Design review of a minibinder against a Christiangramia outer membrane protein

The binder covered a surface of β-strands rich in aliphatic and aromatic side chains, bordered by loops carrying tyrosines and polar or charged residues. That surface belonged to a Christiangramia protein annotated as "outer membrane insertion C-signal", and the 91-residue binder lay against it with two helices. All structures and outcomes here were computed, and no affinity was measured.

Target sequence: MGNAQLSTSFYTNNHLSKVGVGYEFNEKLWSEVRFYSGTNIHGITPEVVLNYNFRRKEYYDAYIGGGLVVNYFDGIVIQAGVLIKPIQELPNLSLIIELQPLYEGGYNQMFLNGFGGLRFRF

Starting binder: DIELISKIIDVLRSLYKVNKVQSEIRKELAKIKKAAEDDDDDDDKKKKEKEKELKKKVYKKMKKKQEALMKDAIGHIIDLLQYLDYLDDKN

Predicted structure:
């Protein structure tokens, strides 16, 4: 089976949303390109991340990763999250909880954001 | 599973509070950066030191609130993970 696994994701909180397209290299390692939307965000703000599933269970996977974001946000991100698999009959659907510190060089400051979301694997 | 949904909602509500404080901090720092750029003072060293001190003041004022909200959010996340582990163990 040489199938690459594509995914799409949606992340949101009250102020920010992200839509992502992901690629699973294997069961543990996956990347995602995400695009921000939200109040006062103008133009295209891409985020590229690489995530590693360090805990894999029937009802959830836990992951950690890092990446970069440019434009409205401009800096380095680190994320830790959980992919919740609430419906065993629908294994391609996951719910997301993600904590994502962001360091922006322009502010010389670390910001912490949290997101909820959905992930679909094709 | 109503219990799972309730725990997810608790996490999301706690994260909303954290995100709101983060957004407020970023807005305040942006105001300080803009004010420093509009200052006609030619002393770049003094200008940078003043900007740095104002940023520290904003961060220090909000730090304890941010830490308390994050501790609460982490607590809800741990509770959710314990429940998910219970579901895995049950099956």
């Amino acid at each position: 089976m040489g199938n690459a696994q594509l995914s799409t994701s949606f992340y949101t909180n009250n102020h920010l949303s992200k839509v992502g397209v992901g690629y699973e290299f294997n069961e543990k390692l996956w990347s995602e390109v995400r695009f921000y939307s939200g109040t006062n965000i103008h133009g295209i703000t891409p985020e590229v991340v690489l995530n590693y599933n360090f805990r894999r269970k029937e009802y959830y996977d836990a992951y950690i990763g890092g990446g970069l974001v440019v434009n409205y946000f401009d800096g380095i991100v680190i994320q830790a999250g959980v992919l919740i698999k609430p419906i065993q009959e629908l294994p391609n659907l996951s719910l997301i909880i993600e904590l994502q510190p962001l360091y922006e060089g322009g502010y010389n400051q670390m910001f912490l954001n949290g997101f909820g979301g959905l992930r679909f694997r094709f | 599973d109503i219990e799972l949904i309730s725990k997810i909602i608790d996490v999301l509500r706690s994260l909303y509070k954290v995100n709101k404080v983060q957004s407020e901090i970023r807005k305040e720092l942006a105001k300080i950066k803009k004010a420093a750029e509009d200052d006609d003072d030619d002393d770049d060293k003094k200008k940078k030191e003043k900007e740095k001190e104002l940023k520290k003041k904003v961060y220090k004022k909000m730090k304890k609130k941010q830490e308390a909200l994050m501790k609460d959010a982490i607590g809800h996340i741990i509770d959710l993970l314990q429940y998910l582990d219970y579901l895995d163990d049950k099956n």

Each step mutated the parent, meaning the best design up to that point, and was compared with it. Mutations always refer to the binder, and target residues are labelled as such.

Step 1. The p.Leu4Ile + p.Tyr16Trp + p.Arg26Pro + p.Asp88Asn variant was predicted to bind far more weakly than the parent. No reliable complex emerged. In the parent, Leu4 had touched target Pro86, Tyr16 target Asn14, and Asp88 the target's Lys57–Tyr59 loop, while Arg26 formed a salt bridge with target Glu104. Proline cannot form that bridge and disrupts helices, making it a plausible but unproven cause.

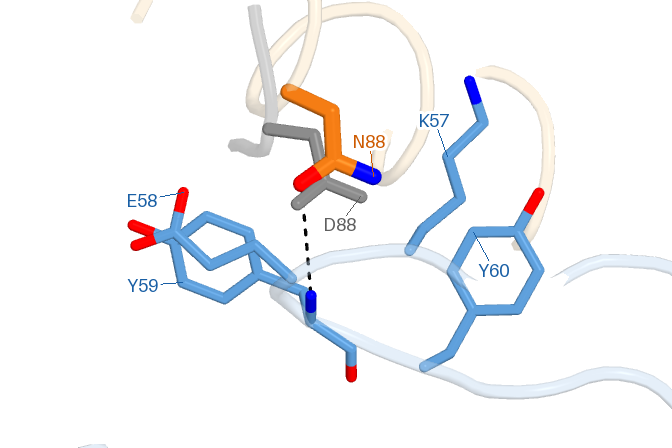
The p.Asp88Asn site beside target Lys57 to Tyr60, with the old side chain gray, the new one orange and target residues blue. Here and below, any dashes link polar atoms that lie close in one sampled model; only those that persist from model to model count as bonds in the text.

Step 2. In the p.Tyr16Asn variant, the predicted interaction was strengthened. Both side chains, on the first helix, rested against target Asn14, so the contacts did not explain the gain. A smaller residue may have fitted more easily beside this polar loop. This variant became the parent.

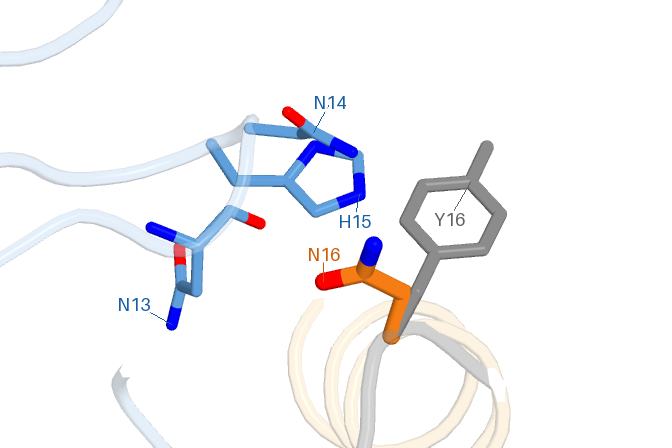
The p.Tyr16Asn site with target Asn13, Asn14 and His15.

Step 3. With p.Arg26Tyr + p.Leu80Ile + p.Asp85Met + p.Asn91Phe, predicted binding went down sharply. The binder could not be placed with confidence. The mutations removed the charges that had paired Arg26 with target Glu104 and Asp85 with target Arg55, along with the Asn91 amide that hydrogen-bonded to target Tyr59. Leu80 had only grazed the target, so the polar losses seemed the likelier explanation.

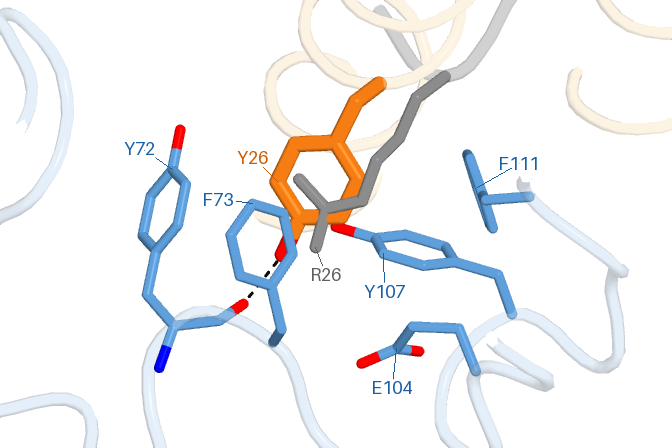
The p.Arg26Tyr site with target Tyr72, Phe73, Glu104, Tyr107 and Phe111.

Step 4. For p.Leu15Phe, modelled binding showed no clear movement. Leu15 had lain on target Leu99 and Gly114, and the ring extended that contact to target Ile97, Glu98 and Phe115. Glycine leaves room above a strand for such a side chain, but wider coverage alone brought no evident benefit, and the parent stayed.

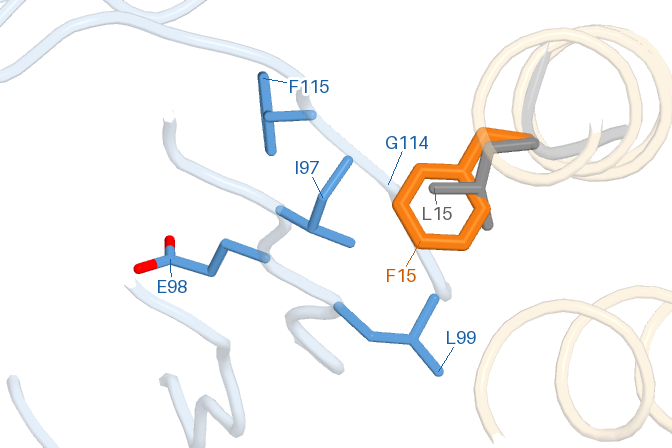
The p.Leu15Phe site with target Ile97 to Leu99, Gly114 and Phe115.

Step 5. The p.Leu15Phe + p.Val18Ile + p.Tyr59Phe + p.Met70Leu variant was assessed next, and its predicted binding was stronger than the parent's. Phe15 spread across the strands as before. Ile18 settled onto target Leu112, which valine had scarcely reached, and Leu70 retained methionine's contact with that same residue. Binder Phe59 gave up a hydrogen bond to target Gln109 but stayed against it and also met target Phe111. Arg26 lost its hydrogen bonds to target Tyr72 while keeping its salt bridge.

Fuller hydrophobic packing probably accounted for the gain. Since Phe15 alone had been neutral, at least one other mutation presumably contributed. All four were carried forward in the new parent.

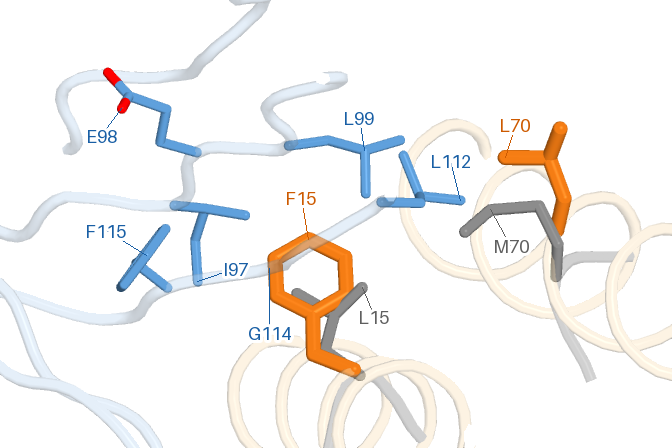
The p.Leu15Phe and p.Met70Leu sites with target Ile97 to Leu99, Leu112, Gly114 and Phe115.

Step 6. When p.Asn16Ala was made, the binder was predicted to bind about equally well. Asn16 had hydrogen-bonded to target Asn14 in this parent, whereas alanine hardly reached it. The bond therefore seemed dispensable, suggesting that step 2 had helped by removing tyrosine's bulk. Asn16 was retained.

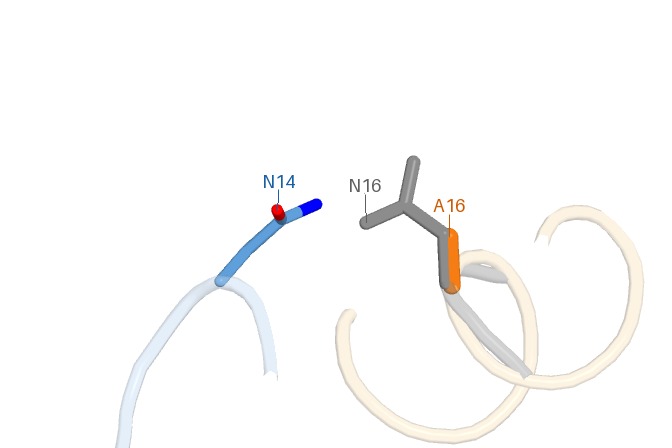
The p.Asn16Ala site with target Asn14.

Step 7. The p.Leu12Met + p.Leu29Phe + p.Leu84Ile + p.Leu87Asn variant was expected to bind much more weakly than the parent. Residue 12 shifted from target Ile97 to Gly116, while Phe29 kept leucine's partners, target Tyr107 and Phe111. On the second helix, residue 84 exchanged target Ile84 for Tyr59, Asn87 lost touch with that tyrosine, and Asp88 let go of target Lys57 and Glu58. The helix end may have loosened, though no mutation was isolated.

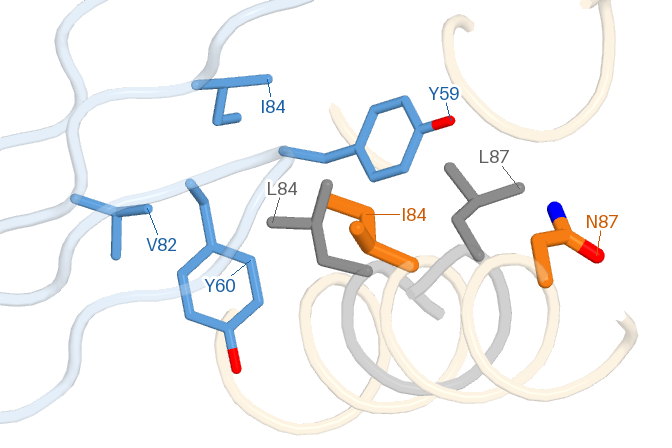
The p.Leu84Ile and p.Leu87Asn sites with target Tyr59, Tyr60, Val82 and Ile84.

Step 8. In the p.Leu81Met variant, the modelled interaction was preserved. Methionine sat against target Tyr60 and Val82 just as leucine had. This patch apparently accepted either medium-sized hydrophobic side chain, and Leu81 stayed.

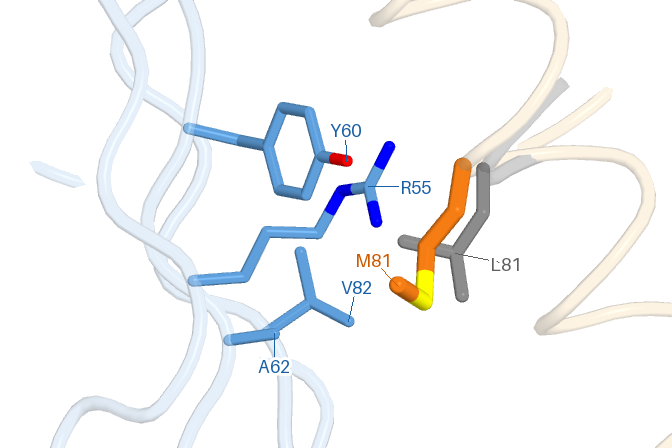
The p.Leu81Met site with target Arg55, Tyr60, Ala62 and Val82.

Step 9. With p.Ser23His + p.Ile25Thr + p.Leu80Met + p.Leu84Met, predicted binding stayed put. His23 kept serine's contact with target His15, and Thr25 largely withdrew from target Phe111. Met80 reached beyond target Ile84 to Val82 and Ile97, while Met84 preserved leucine's packing on target Tyr60 and Ile84. Small gains and losses may have cancelled, and nothing was carried forward.

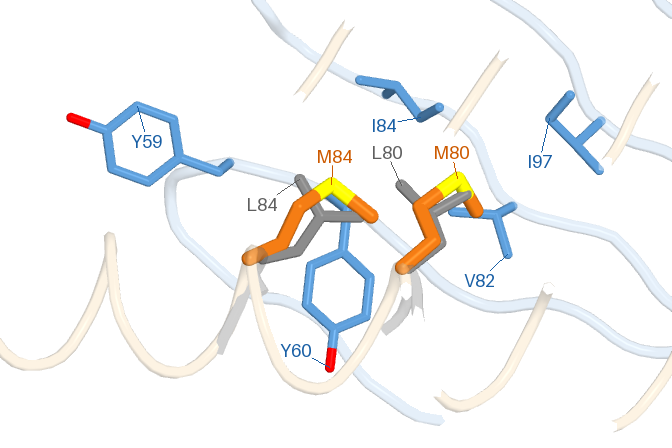
The p.Leu84Met and p.Leu80Met sites with target Tyr59, Tyr60, Val82, Ile84 and Ile97.

Step 10. For p.Glu51Phe, computed binding moved in neither direction. This second-helix position made no lasting contact with the target as either residue, so the ring had nothing there to rest against. Glu51 was kept.

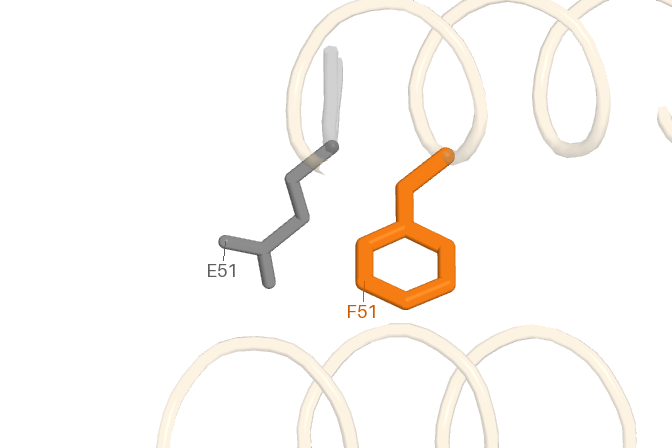
The p.Glu51Phe site, with the old binder laid onto the new pose and no target residue close enough to draw.

Step 11. The p.Phe15Leu + p.Ile18Arg + p.Leu29Val + p.Leu80Phe variant came next, and its predicted binding was far weaker than the parent's. Its placement was too uncertain to read contacts from. Arg18 introduced a charge where isoleucine had met hydrophobic target Leu112, and Val29 shortened the side chain that had faced target Tyr107 and Phe111. Either could have hurt. Leu15 had been tolerated earlier, and the effect of a ring beside target Ile84 could not be separated.

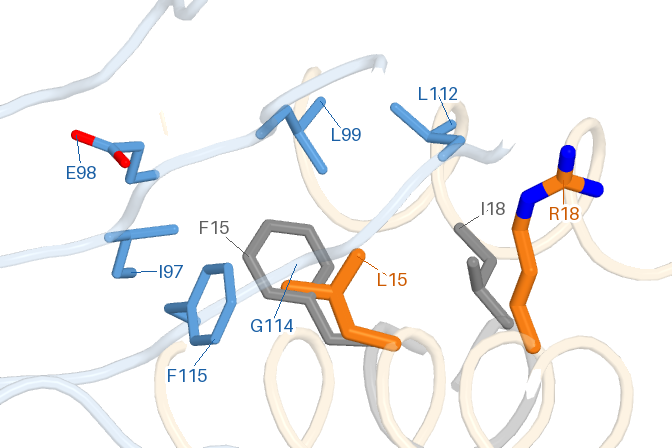
The p.Phe15Leu and p.Ile18Arg sites with target Ile97 to Leu99, Leu112, Gly114 and Phe115.

Step 12. When p.Asp88Glu was made, the binder was expected to bind about as well as before. Both acids hydrogen-bonded to the backbone of target Glu58 and Tyr59, and both lay near the like charge of target Glu58. The loop evidently accommodated either length, and Asp88 remained.

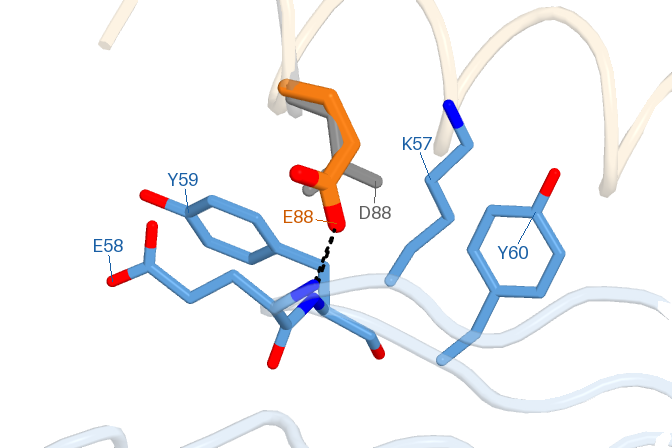
The p.Asp88Glu site with target Lys57 to Tyr60.

Step 13. The p.Phe15Leu + p.Asn16Tyr + p.Ile18Val + p.Phe59Tyr variant was predicted to bind more weakly than the parent. These reversions left only Leu70 differing from the start. Leu15 touched just target Gly114, Tyr16 rested on target Asn14 without asparagine's hydrogen bond, and Val18 drew back from target Leu112. Binder Tyr59 regained its bond to target Gln109 but left Phe111. The decline was consistent with undoing the earlier gains in fit.

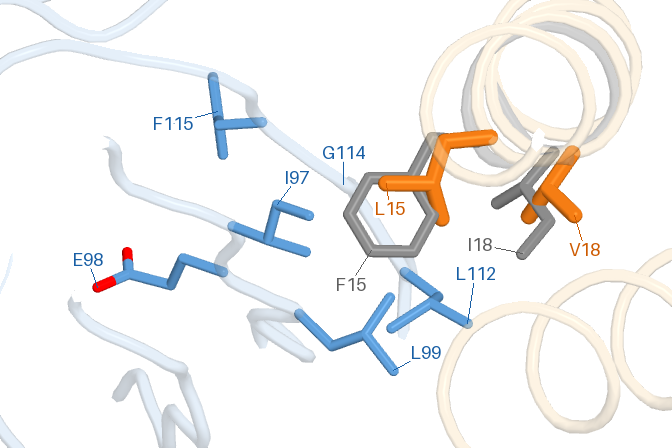
The p.Phe15Leu and p.Ile18Val sites with target Ile97 to Leu99, Leu112, Gly114 and Phe115.

Step 14. In the p.Ile18Phe + p.Lys55Glu + p.Phe59Leu + p.Leu84Gln variant, the predicted interaction was greatly weakened. Phe18 still met target Leu112, but Glu55 lost lysine's contact with target Tyr107, and Leu59 no longer reached target Phe111. Gln84 hydrogen-bonded to the backbone of target Tyr59 while leaving target Ile84. The new bond apparently could not offset the lost packing, although the blame could not be assigned to one mutation.

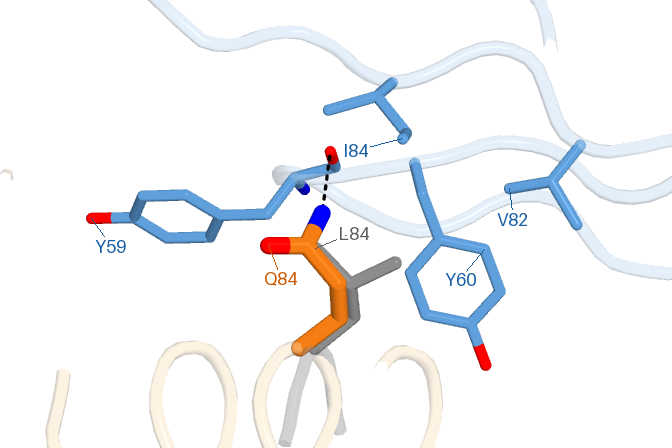
The p.Leu84Gln site with target Tyr59, Tyr60, Val82 and Ile84.

Step 15. With p.Ile25Ser + p.Leu80Phe + p.Asp88Val + p.Asn91Leu, predicted binding went down. Ser25 left target Phe111, and the hydrophobic residues at 88 and 91 could not reproduce the hydrogen bonds to target Glu58 and Tyr59. Phe80 gained target Ile97, but Val11 and Leu12 lost it, and Ile8 lost target Ile84. The ring may have displaced the first helix, compounding the polar losses.

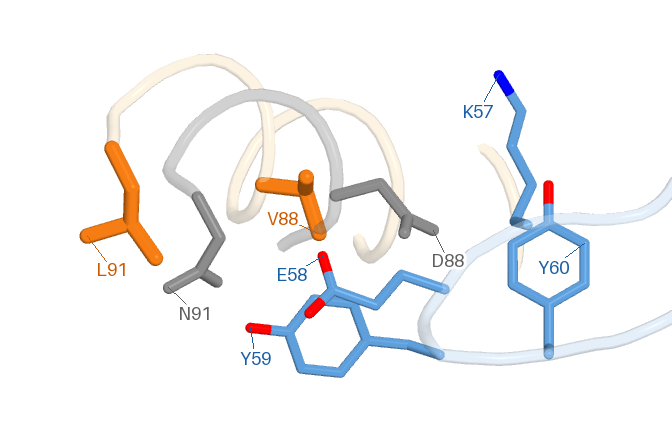
The p.Asp88Val and p.Asn91Leu sites with target Lys57 to Tyr60.

Step 16. For p.Phe15Met, modelled binding was essentially level with the parent's. Methionine covered the same target residues except Glu98, suggesting that this site did not require an aromatic ring. Phe15 was retained.

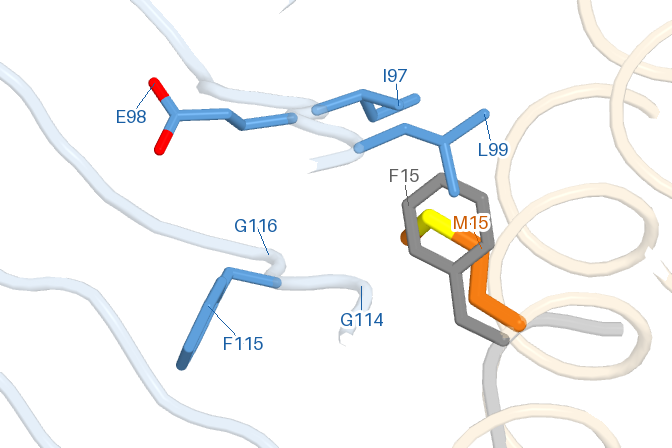
The p.Phe15Met site with target Ile97 to Leu99 and Gly114 to Gly116.

Step 17. For the p.Phe15Trp variant, the computed binding was far weaker than the parent's. Tryptophan touched the same target residues as phenylalanine. Leu12 lost target Ile97, but that had also happened harmlessly with methionine, so the contacts did not explain the drop. As leucine, methionine and phenylalanine were all tolerated, the larger indole probably exceeded the available space.

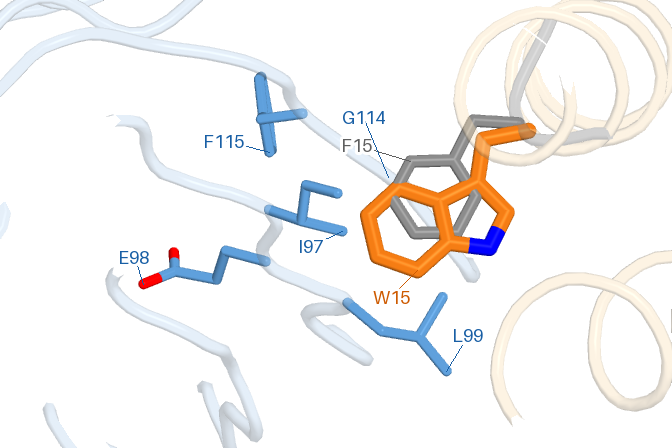
The p.Phe15Trp site with target Ile97 to Leu99, Gly114 and Phe115.

The best design was that of step 5, which carried p.Leu15Phe + p.Tyr16Asn + p.Val18Ile + p.Tyr59Phe + p.Met70Leu relative to the start. It was predicted to bind better than the starting design, with a confidently modelled interface.

Final binder: DIELISKIIDVLRSFNKINKVQSEIRKELAKIKKAAEDDDDDDDKKKKEKEKELKKKVFKKMKKKQEALLKDAIGHIIDLLQYLDYLDDKN

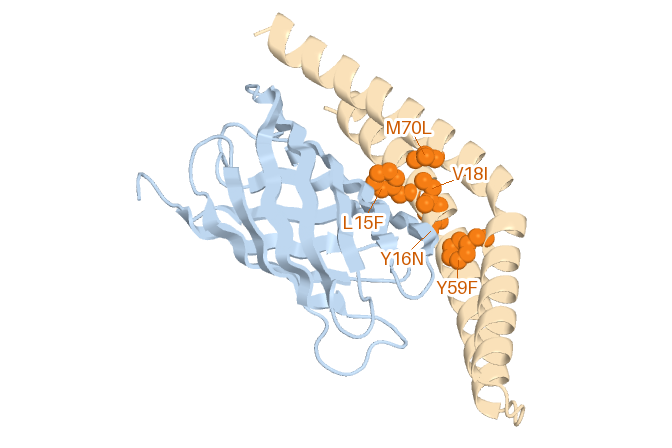
The whole final complex, with the target pale blue, the binder pale orange and side chains that differ from the start as orange spheres.

The predictions favored hydrophobic coverage of the target's strands by side chains of moderate size. Binder position 15, over target Leu99 and Gly114, accepted phenylalanine, methionine or leucine. Ile18 and Leu70 on target Leu112, and Phe59 on target Phe111, were favored as a group alongside Phe15. Leucine or methionine served at 80, 81 and 84, facing target Tyr60, Val82 and Ile84. Beside target Asn14, position 16 did best with a small residue, asparagine or alanine.

Around that core, the predictions favored keeping Arg26 opposite target Glu104, Asp85 opposite target Arg55, and an acid at 88 with Asn91 against the target's Glu58–Tyr59 loop, though these were only ever removed in combinations. The clearest things to avoid were tryptophan at 15 and tyrosine at 16. Proline within the first helix, charged or polar replacements at 18, 84 and 87, and hydrophobic replacements for the polar anchors were also disfavored, on the less certain evidence of combined mutations.